The target is a DUF4286 domain-containing protein from Flavobacteriales.

Target sequence: MAYTSQKHLCPTLVLTSSIDMQIYNITFIVELNIEKDWATHVDKELLPEIAKNVQQIDLLRVEFVDGVEQIKGTTFSMQFYCAEPEHLRWVNEIGHQLVLQKLYRAFPQDWVAFASRLEFLKSYA

Starting minibinder: DKELEKLLAYMEDIFKDLADEVEEVAKEYKEKGYSDEVILQQVFYVIIKYKKKVIKYVKKEVDDEADKQDLKLFVNKSFEKITENLVQ

Co-folded model of the target and the binder:
Amino acid sequence: MAYTSQKHLCPTLVLTSSIDMQIYNITFIVELNIEKDWATHVDKELLPEIAKNVQQIDLLRVEFVDGVEQIKGTTFSMQFYCAEPEHLRWVNEIGHQLVLQKLYRAFPQDWVAFASRLEFLKSYA
Amino acid sequence: DKELEKLLAYMEDIFKDLADEVEEVAKEYKEKGYSDEVILQQVFYVIIKYKKKVIKYVKKEVDDEADKQDLKLFVNKSFEKITENLVQ
Repeated sequence: MAYTSQKHLCPTLVLTSSIDMQIYNITFIVELNIEKDWATHVDKELLPEIAKNVQQIDLLRVEFVDGVEQIKGTTFSMQFYCAEPEHLRWVNEIGHQLVLQKLYRAFPQDWVAFASRLEFLKSYA
Repeated sequence: DKELEKLLAYMEDIFKDLADEVEEVAKEYKEKGYSDEVILQQVFYVIIKYKKKVIKYVKKEVDDEADKQDLKLFVNKSFEKITENLVQ
């Protein structure tokens, strides 16, 4: 039986914690010529190894609101969900640089990155 | 050492060219009416272009493989700081 209509387990993993969740974001600007290899490496080699150190890691492709086409490359957002202070401390002290160092080794050129910390202020419903 | 000194001298020249081109690109796109978001994206591609130039210099001019890897990491960390400073 088949492969048919079998439910693909491809949900948005929404493991949200309380309102004290913090998000450490790394934005990557990646040129088109390495984009597929970069994304495959991150998905298959990098993130599964390190995801255990935080609540969750999301990898997102960024589309700009003003509709500008991404002809030179792609922007990715890597979001580390830090449900505990230990998670944020680990990302600040180890995880951010570990990710960048591994990526510099695998892809020495054709991308840049910057980090930002998203402070949770309040949820509205 | 001597290879690092040569690299730093080259990077100093590259950083001057980078700053000039960033200013030119940002001005050009602003005059054309593009959003700050688009302008920033174009500046990131300029940074990538100049980092590639410096990485190519290291690949060409540094013979020892271990030194080459160390210096490529140094270059990447230098451009990482430039990118972070740009966004604050």

All structures and outcomes here are computed predictions, and none has been measured in an experiment.

## Step 1: Glu37Val/Ile48Ala/Lys52His/Lys72Glu

The starting design is our reference. In its second helix, Glu37 lies against target Phe64, Ile48 nestles among target Ile29, Glu31, Asp110, Trp111 and Val112, and Lys52 forms salt bridges with target Glu31 and Asp110. Binder Lys72, in the third helix, grazes target Pro108.

The variant is a far poorer predicted binder and cannot be placed confidently on the target. Shrinking a central side chain and giving up salt bridges are both plausible causes, but simultaneous replacements cannot be judged separately.

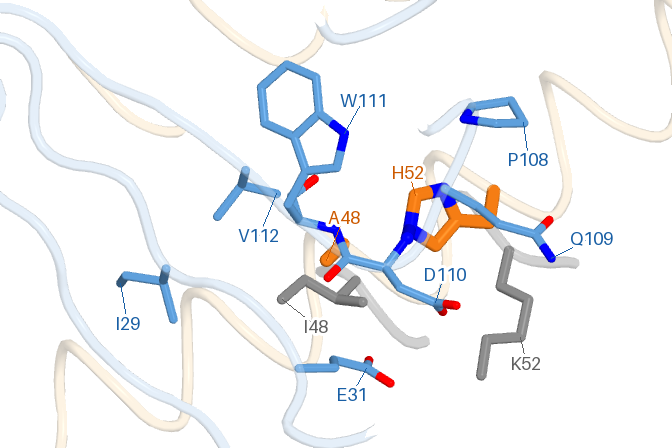
Ile48Ala and Lys52His near target Ile29, Glu31, Asp110 and Val112, with old side chains gray, new ones orange and target residues blue. These views use one predicted model apiece and draw its polar contacts as dashes; some don't hold up in repeat predictions, and the text doesn't count them.

## Step 2: Asn76Gln

Binder Asn76, in the third helix, rests against target Tyr104 and hydrogen-bonds to the backbone of target Pro108.

Lengthening it by one methylene makes the design much less likely to bind, by the model. Gln76 keeps those interactions and adds a backbone hydrogen bond to Tyr104, while binder Thr83 loses touch with target Phe114. The longer amide may shift the helix, though the contacts do not explain so large a drop.

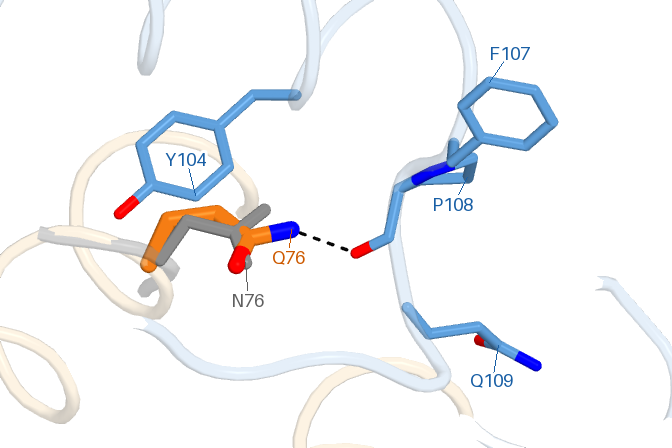
Asn76Gln beside target Tyr104 and Pro108.

## Step 3: Val87Ala

Val87, at the binder's C-terminal end, touches target Phe114.

The change leaves predicted binding about the same, and the reference stands. Ala87 still reaches the ring, so a methyl group seems sufficient here.

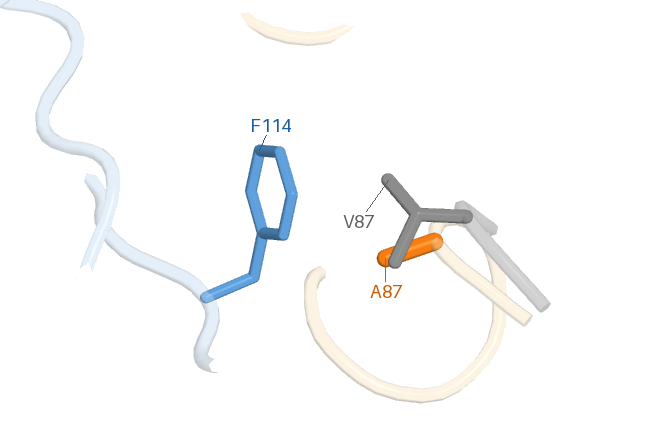
Val87Ala beside target Phe114.

## Step 4: Ile48Met/Lys59Tyr/Lys72Ser/Val87Phe

Binder Ile48 sits between target Ile29 and Val112, and Val87 meets target Phe114. Binder Lys59 hydrogen-bonds to target Gln109, while binder Lys72 is barely engaged.

This combination is a poorer predicted binder. Met48 and binder Tyr45 both lose target Ile29, Tyr59 only brushes target Pro108, and neither Ser72 nor Phe87 holds a steady contact. Looser packing around Ile29 may contribute. Notice that a larger side chain at 87 buys no extra contact.

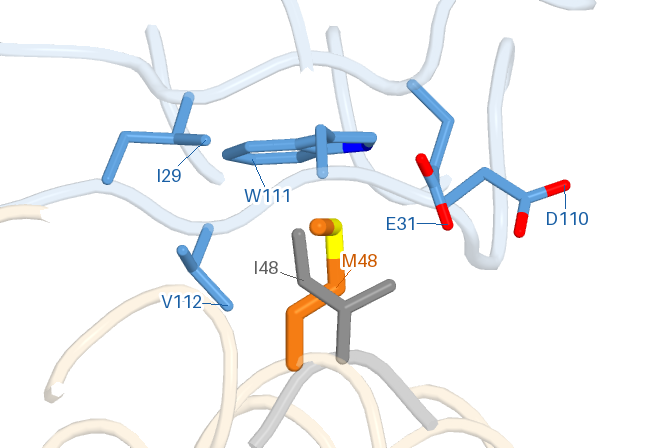
Ile48Met among target Ile29, Glu31, Asp110, Trp111 and Val112.

## Step 5: Glu37Ile/Ile48Tyr/Ile55His/Glu84Leu

Along with central Ile48, this step alters binder Glu37 and Glu84, which contact target Phe64 and Phe114 respectively, and Ile55, which skims target Pro108 and Gln109.

By the model, the design is far less likely to bind, and no reliable complex emerges. Tyrosine may be too bulky for the space isoleucine fills, although the other replacements could share the blame.

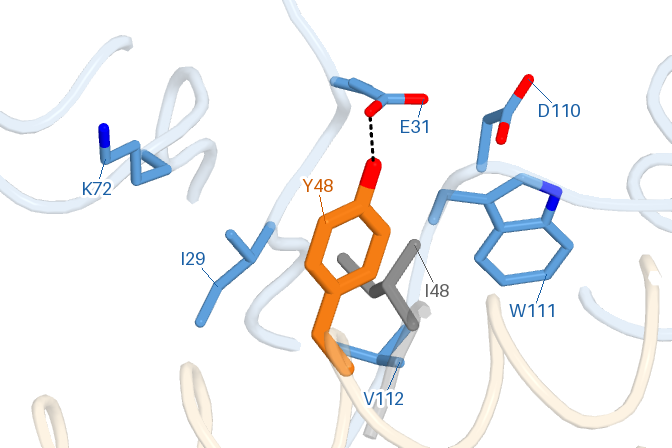
Ile48Tyr near target Ile29, Glu31, Trp111 and Val112.

## Step 6: Gln42Asp/Phe44Ile/Ile55Leu/Val87Tyr

Binder Gln42 hydrogen-bonds to target Lys72, and Phe44 covers a hydrophobic patch formed by target Ile29, Val112 and Phe114. Binder Ile55 and Val87 lie at the margins.

The result is a much poorer predicted binder, with no trustworthy placement. One possible cause is that isoleucine, shorter and branched, cannot cover the patch as a flat ring does.

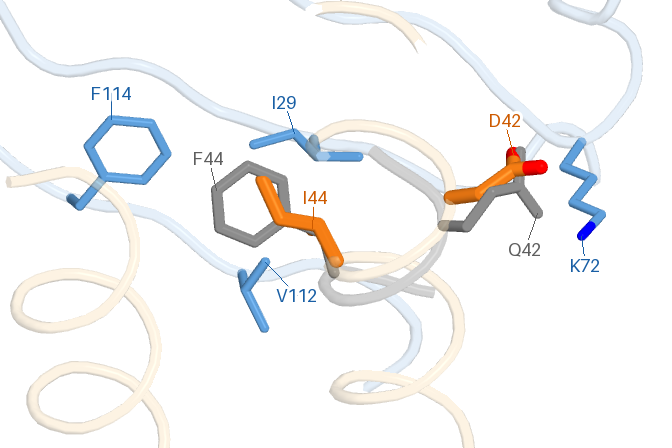
Phe44Ile and Gln42Asp with target Ile29, Lys72, Val112 and Phe114.

## Step 7: Phe44Met/Lys52Glu/Leu73Gln/Thr83Val

Binder Phe44 and Thr83 share target Val112 and Phe114. Binder Lys52 pairs with target Glu31 and Asp110, and Leu73 lightly touches target Gln101 and Tyr104.

The model rates this variant less likely to bind. Met44 and Val83 keep their predecessors' partners, and Gln73 has no stable contact. Glu52 now puts a negative charge beside the target's acidic pair, so repulsion in place of attraction is the likeliest explanation.

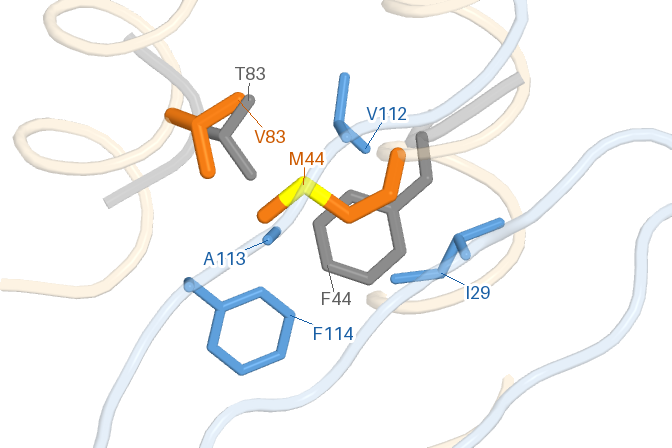
Phe44Met and Thr83Val against target Ile29, Val112 and Phe114.

## Step 8: Ile47Tyr/Asn76Trp/Glu84Leu/Val87Tyr

Binder Ile47 just reaches target Val112, Asn76 lies by target Tyr104 and Pro108, and Glu84 and Val87 both touch target Phe114.

Here we get a far poorer predicted binder whose position on the target is uncertain. Since even glutamine is costly at 76, crowding by tryptophan is a reasonable suspect.

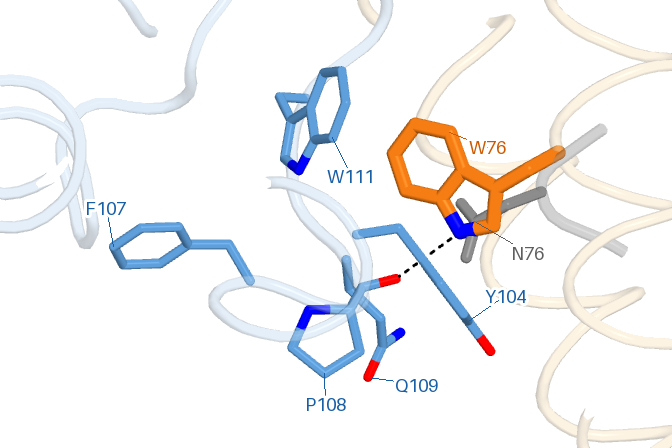
Asn76Trp near target Tyr104, Pro108 and Trp111.

## Step 9: Lys51Gln

From the binder's second helix, Lys51 donates a hydrogen bond to the backbone of target Trp111.

With this replacement alone, the design is much less likely to bind, by the model. Gln51 bonds to target Tyr104 instead, and binder Asn76 loses its bond to the Pro108 backbone. Lysine's reach and charged tip probably suit a backbone carbonyl that the shorter, neutral glutamine misses. Hydrogen bonds are not interchangeable.

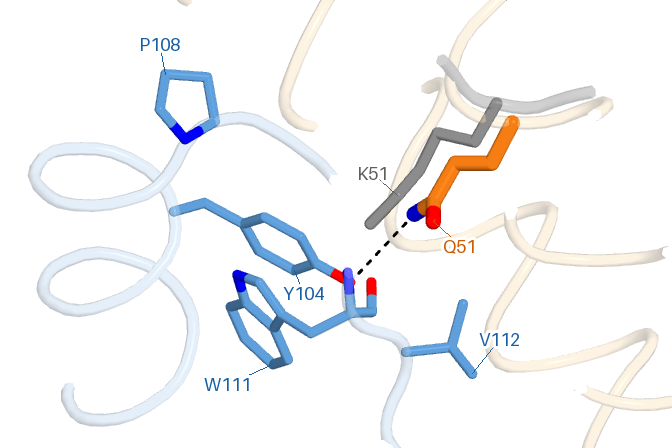
Lys51Gln with target Tyr104, Pro108 and Trp111.

## Step 10: Glu37Asp/Tyr45His/Ile55Val/Glu80Lys

Binder Glu37 touches target Phe64 near the like-charged Asp66. Tyr45 lies across target Ile29, Glu31, Lys72 and Gly73, and Ile55 skims target Pro108 and Gln109. Binder Glu80 contacts target Leu100 and hydrogen-bonds to Tyr104.

The variant is about as likely to bind, by the model, and is not adopted. Asp37 escapes the nearby charge, His45 bonds to Glu31 and the Gly73 backbone, and Val55 stays marginal. Lys80 keeps Leu100 but drops the Tyr104 bond. Either these positions are tolerant or gains offset losses.

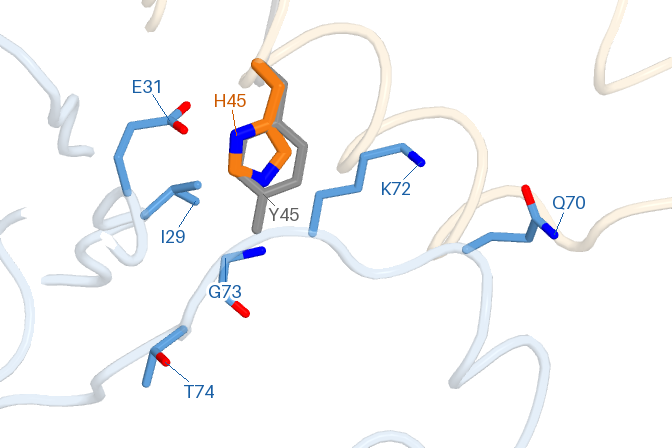
Tyr45His beside target Ile29, Glu31, Lys72 and Gly73.

## Step 11: Glu80Tyr

Binder Glu80, in the third helix, faces the target helix carrying Leu100 and Tyr104, touching the first and bonding to the second.

This design is a better predicted binder and becomes the reference. Tyr80 gives up the Tyr104 bond but hydrogen-bonds to target His96 and settles against His96, Leu100, Ala113 and Phe114. The ring probably helps by filling a largely nonpolar space between the target's helix and strand, while its hydroxyl finds a polar partner.

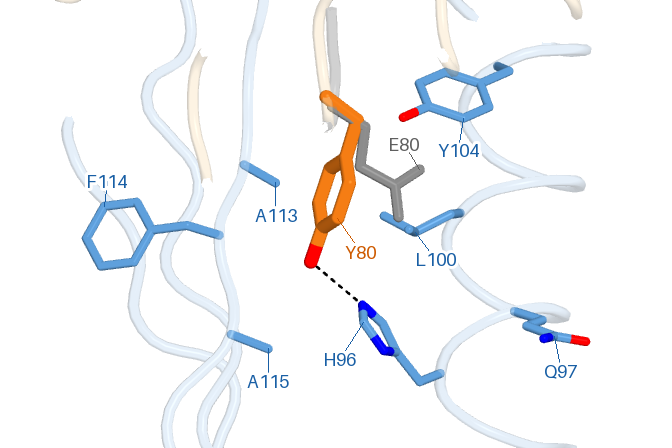
Glu80Tyr among target His96, Leu100, Tyr104, Ala113 and Phe114.

## Step 12: Val38Leu/Ile48Met/Lys56Phe/Asn76Leu

In the new reference, binder Val38 meets target Asp66 and Val68, and Lys56 grazes target Gln109. Ile48 and Asn76 keep their places by target Val112 and Pro108 respectively.

By the model, binding becomes far less likely, and the complex is not confidently resolved. Leucine cannot make asparagine's side-chain hydrogen bond, which may matter, as may the return of methionine at 48.

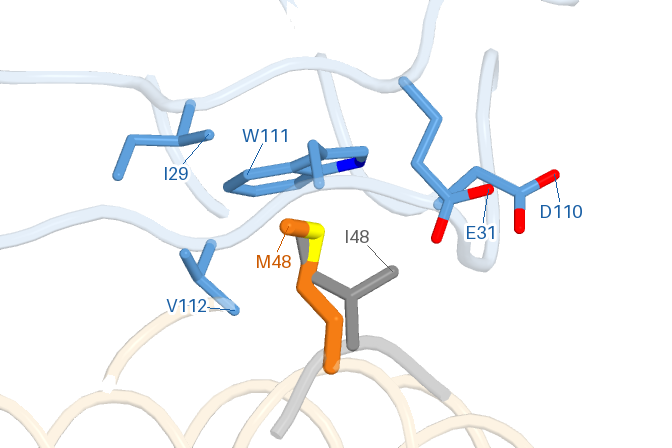
Ile48Met near target Ile29, Glu31, Trp111 and Val112.

## Step 13: Ile47Tyr

Binder Ile47, on the second helix, has only slight contact with target Val112.

The variant is neither a better nor a poorer predicted binder, so isoleucine stays. Tyr47 is just as peripheral, which suggests that the other replacements caused the drop in step 8.

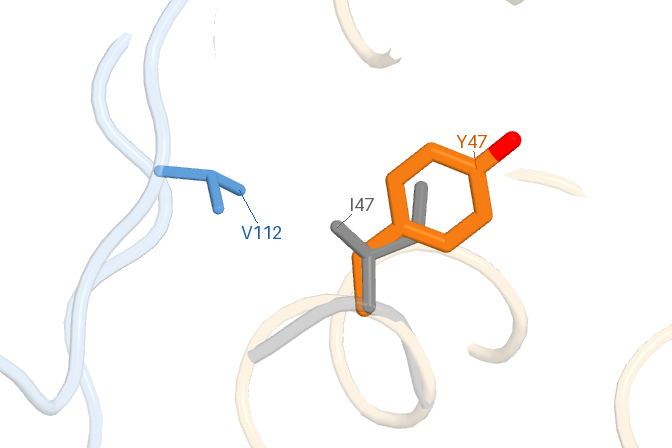
Ile47Tyr near target Val112.

## Step 14: Phe44Asn

Binder Phe44 spans target Ile29, Val112 and Phe114.

Asparagine here makes a poorer predicted binder. It still touches Ile29 and Val112 but no longer reaches Phe114, which binder Leu40 now contacts. A small polar amide presumably covers this hydrophobic surface less well than an aromatic ring.

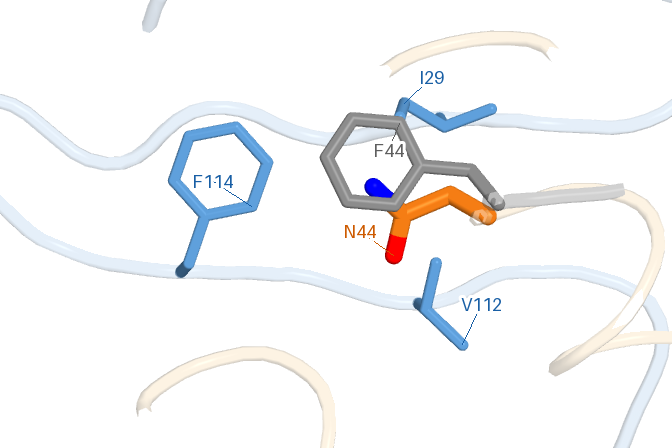
Phe44Asn with target Ile29, Val112 and Phe114.

## Step 15: Glu37Tyr/Val38Tyr/Ile48His/Lys59Tyr

Binder Glu37 and Val38 face the target loop from Phe64 to Val68. Ile48 occupies its central site, and Lys59 now only brushes target Gln109.

The design is far less likely to bind, by the model, which finds no convincing arrangement for the pair. A polar ring may fit badly at 48, or adjacent tyrosines may crowd the loop.

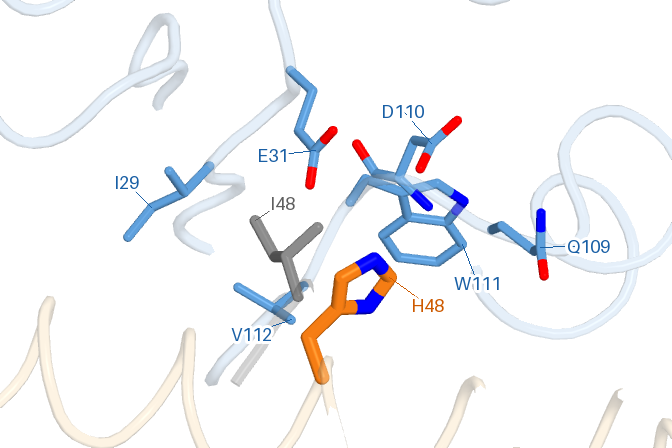
Ile48His near target Ile29, Glu31, Asp110 and Val112.

## Step 16: Glu37Ala/Gln41His/Lys56Gln/Thr83Val

Binder Glu37 and Gln41 both touch target Phe64, with Glu37 close to the negative Asp66 and Gln41 bonded to target Thr75. Binder Lys56 grazes target Gln109, and Thr83 rests on target Val112 and Phe114.

Together these give a better predicted binder, which takes over as the reference. Ala37 withdraws from the target, removing the like-charge pairing. His41 keeps Phe64 and Thr75 and adds target Ile71, Gln56 hydrogen-bonds to Gln109, and Val83 offers the same partners a methyl in place of a hydroxyl. Each could help, but none is tested alone.

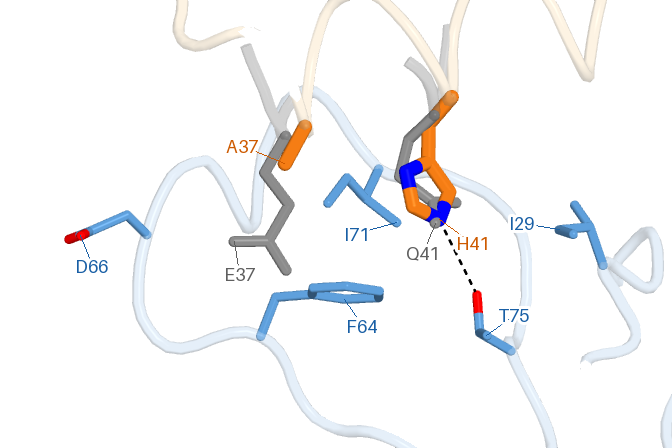
Gln41His and Glu37Ala by target Phe64, Asp66, Ile71 and Thr75.

## Step 17: His41Asn/Gln56Glu/Lys72Ile/Tyr80Gln

Binder His41 engages target Phe64, Ile71 and Thr75, Gln56 bonds to target Gln109, and binder Lys72 now leans on target Pro108. Tyr80 sits between target His96 and Phe114.

This variant is less likely to bind, by the model, and is set aside. Asn41 retains only Ile71, Glu56 has no steady partner, and Ile72 hardly reaches Pro108. Gln80 falls back on target Leu100 and Tyr104, much like the original glutamate. Undoing the gain of step 11 probably accounts for part of the decline.

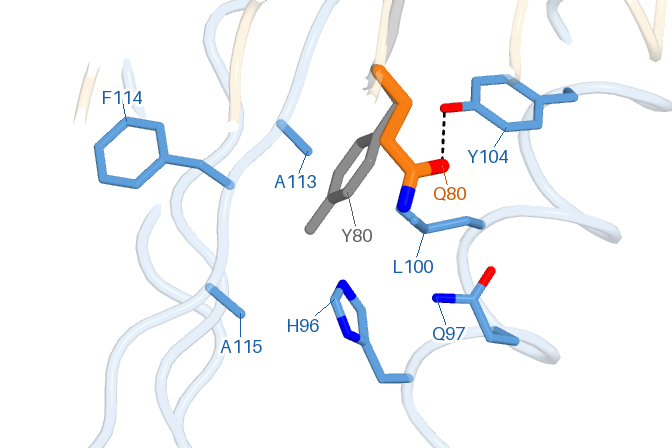
Tyr80Gln among target His96, Leu100, Tyr104, Ala113 and Phe114.

## What this target wants

The best design comes from step 16 and carries Glu37Ala/Gln41His/Lys56Gln/Glu80Tyr/Thr83Val. It is a far better predicted binder than the start, with a confidently modelled interface.

Final sequence: DKELEKLLAYMEDIFKDLADEVEEVAKEYKEKGYSDAVILHQVFYVIIKYKKKVIQYVKKEVDDEADKQDLKLFVNKSFYKIVENLVQ

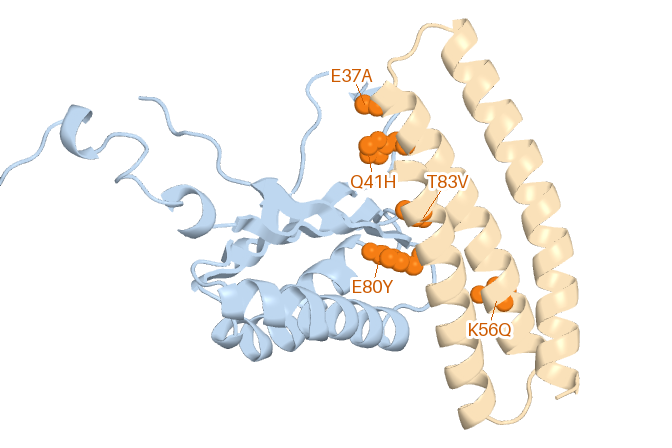
The final complex, with the target pale blue, the binder pale orange and side chains that differ from the start as orange spheres.

The predictions favor hydrophobic cover for target Ile29, Val112 and Phe114, centered on binder Phe44 and extended by Tyr80, which also bonds to target His96. Isoleucine is the safest choice at binder position 48: every variant replacing it fares worse, though always alongside other changes.

Around this core, they favor precisely placed polar groups on the binder: Lys51 for the target's Trp111 backbone, the short Asn76 for its Pro108 backbone and, less directly shown, a positive Lys52 near its Glu31 and Asp110. Binder Ala37, His41, Gln56 and Val83 are supported as a group. Position 45 appears to accept tyrosine or histidine, 47 tolerates a ring, and 87 needs no more than alanine.

The predictions argue against a small polar residue at binder position 44, glutamine at 51 or 76, and, more tentatively, bulky rings at 48 or 87 and negative charge facing the target's Glu31, Asp66 or Asp110.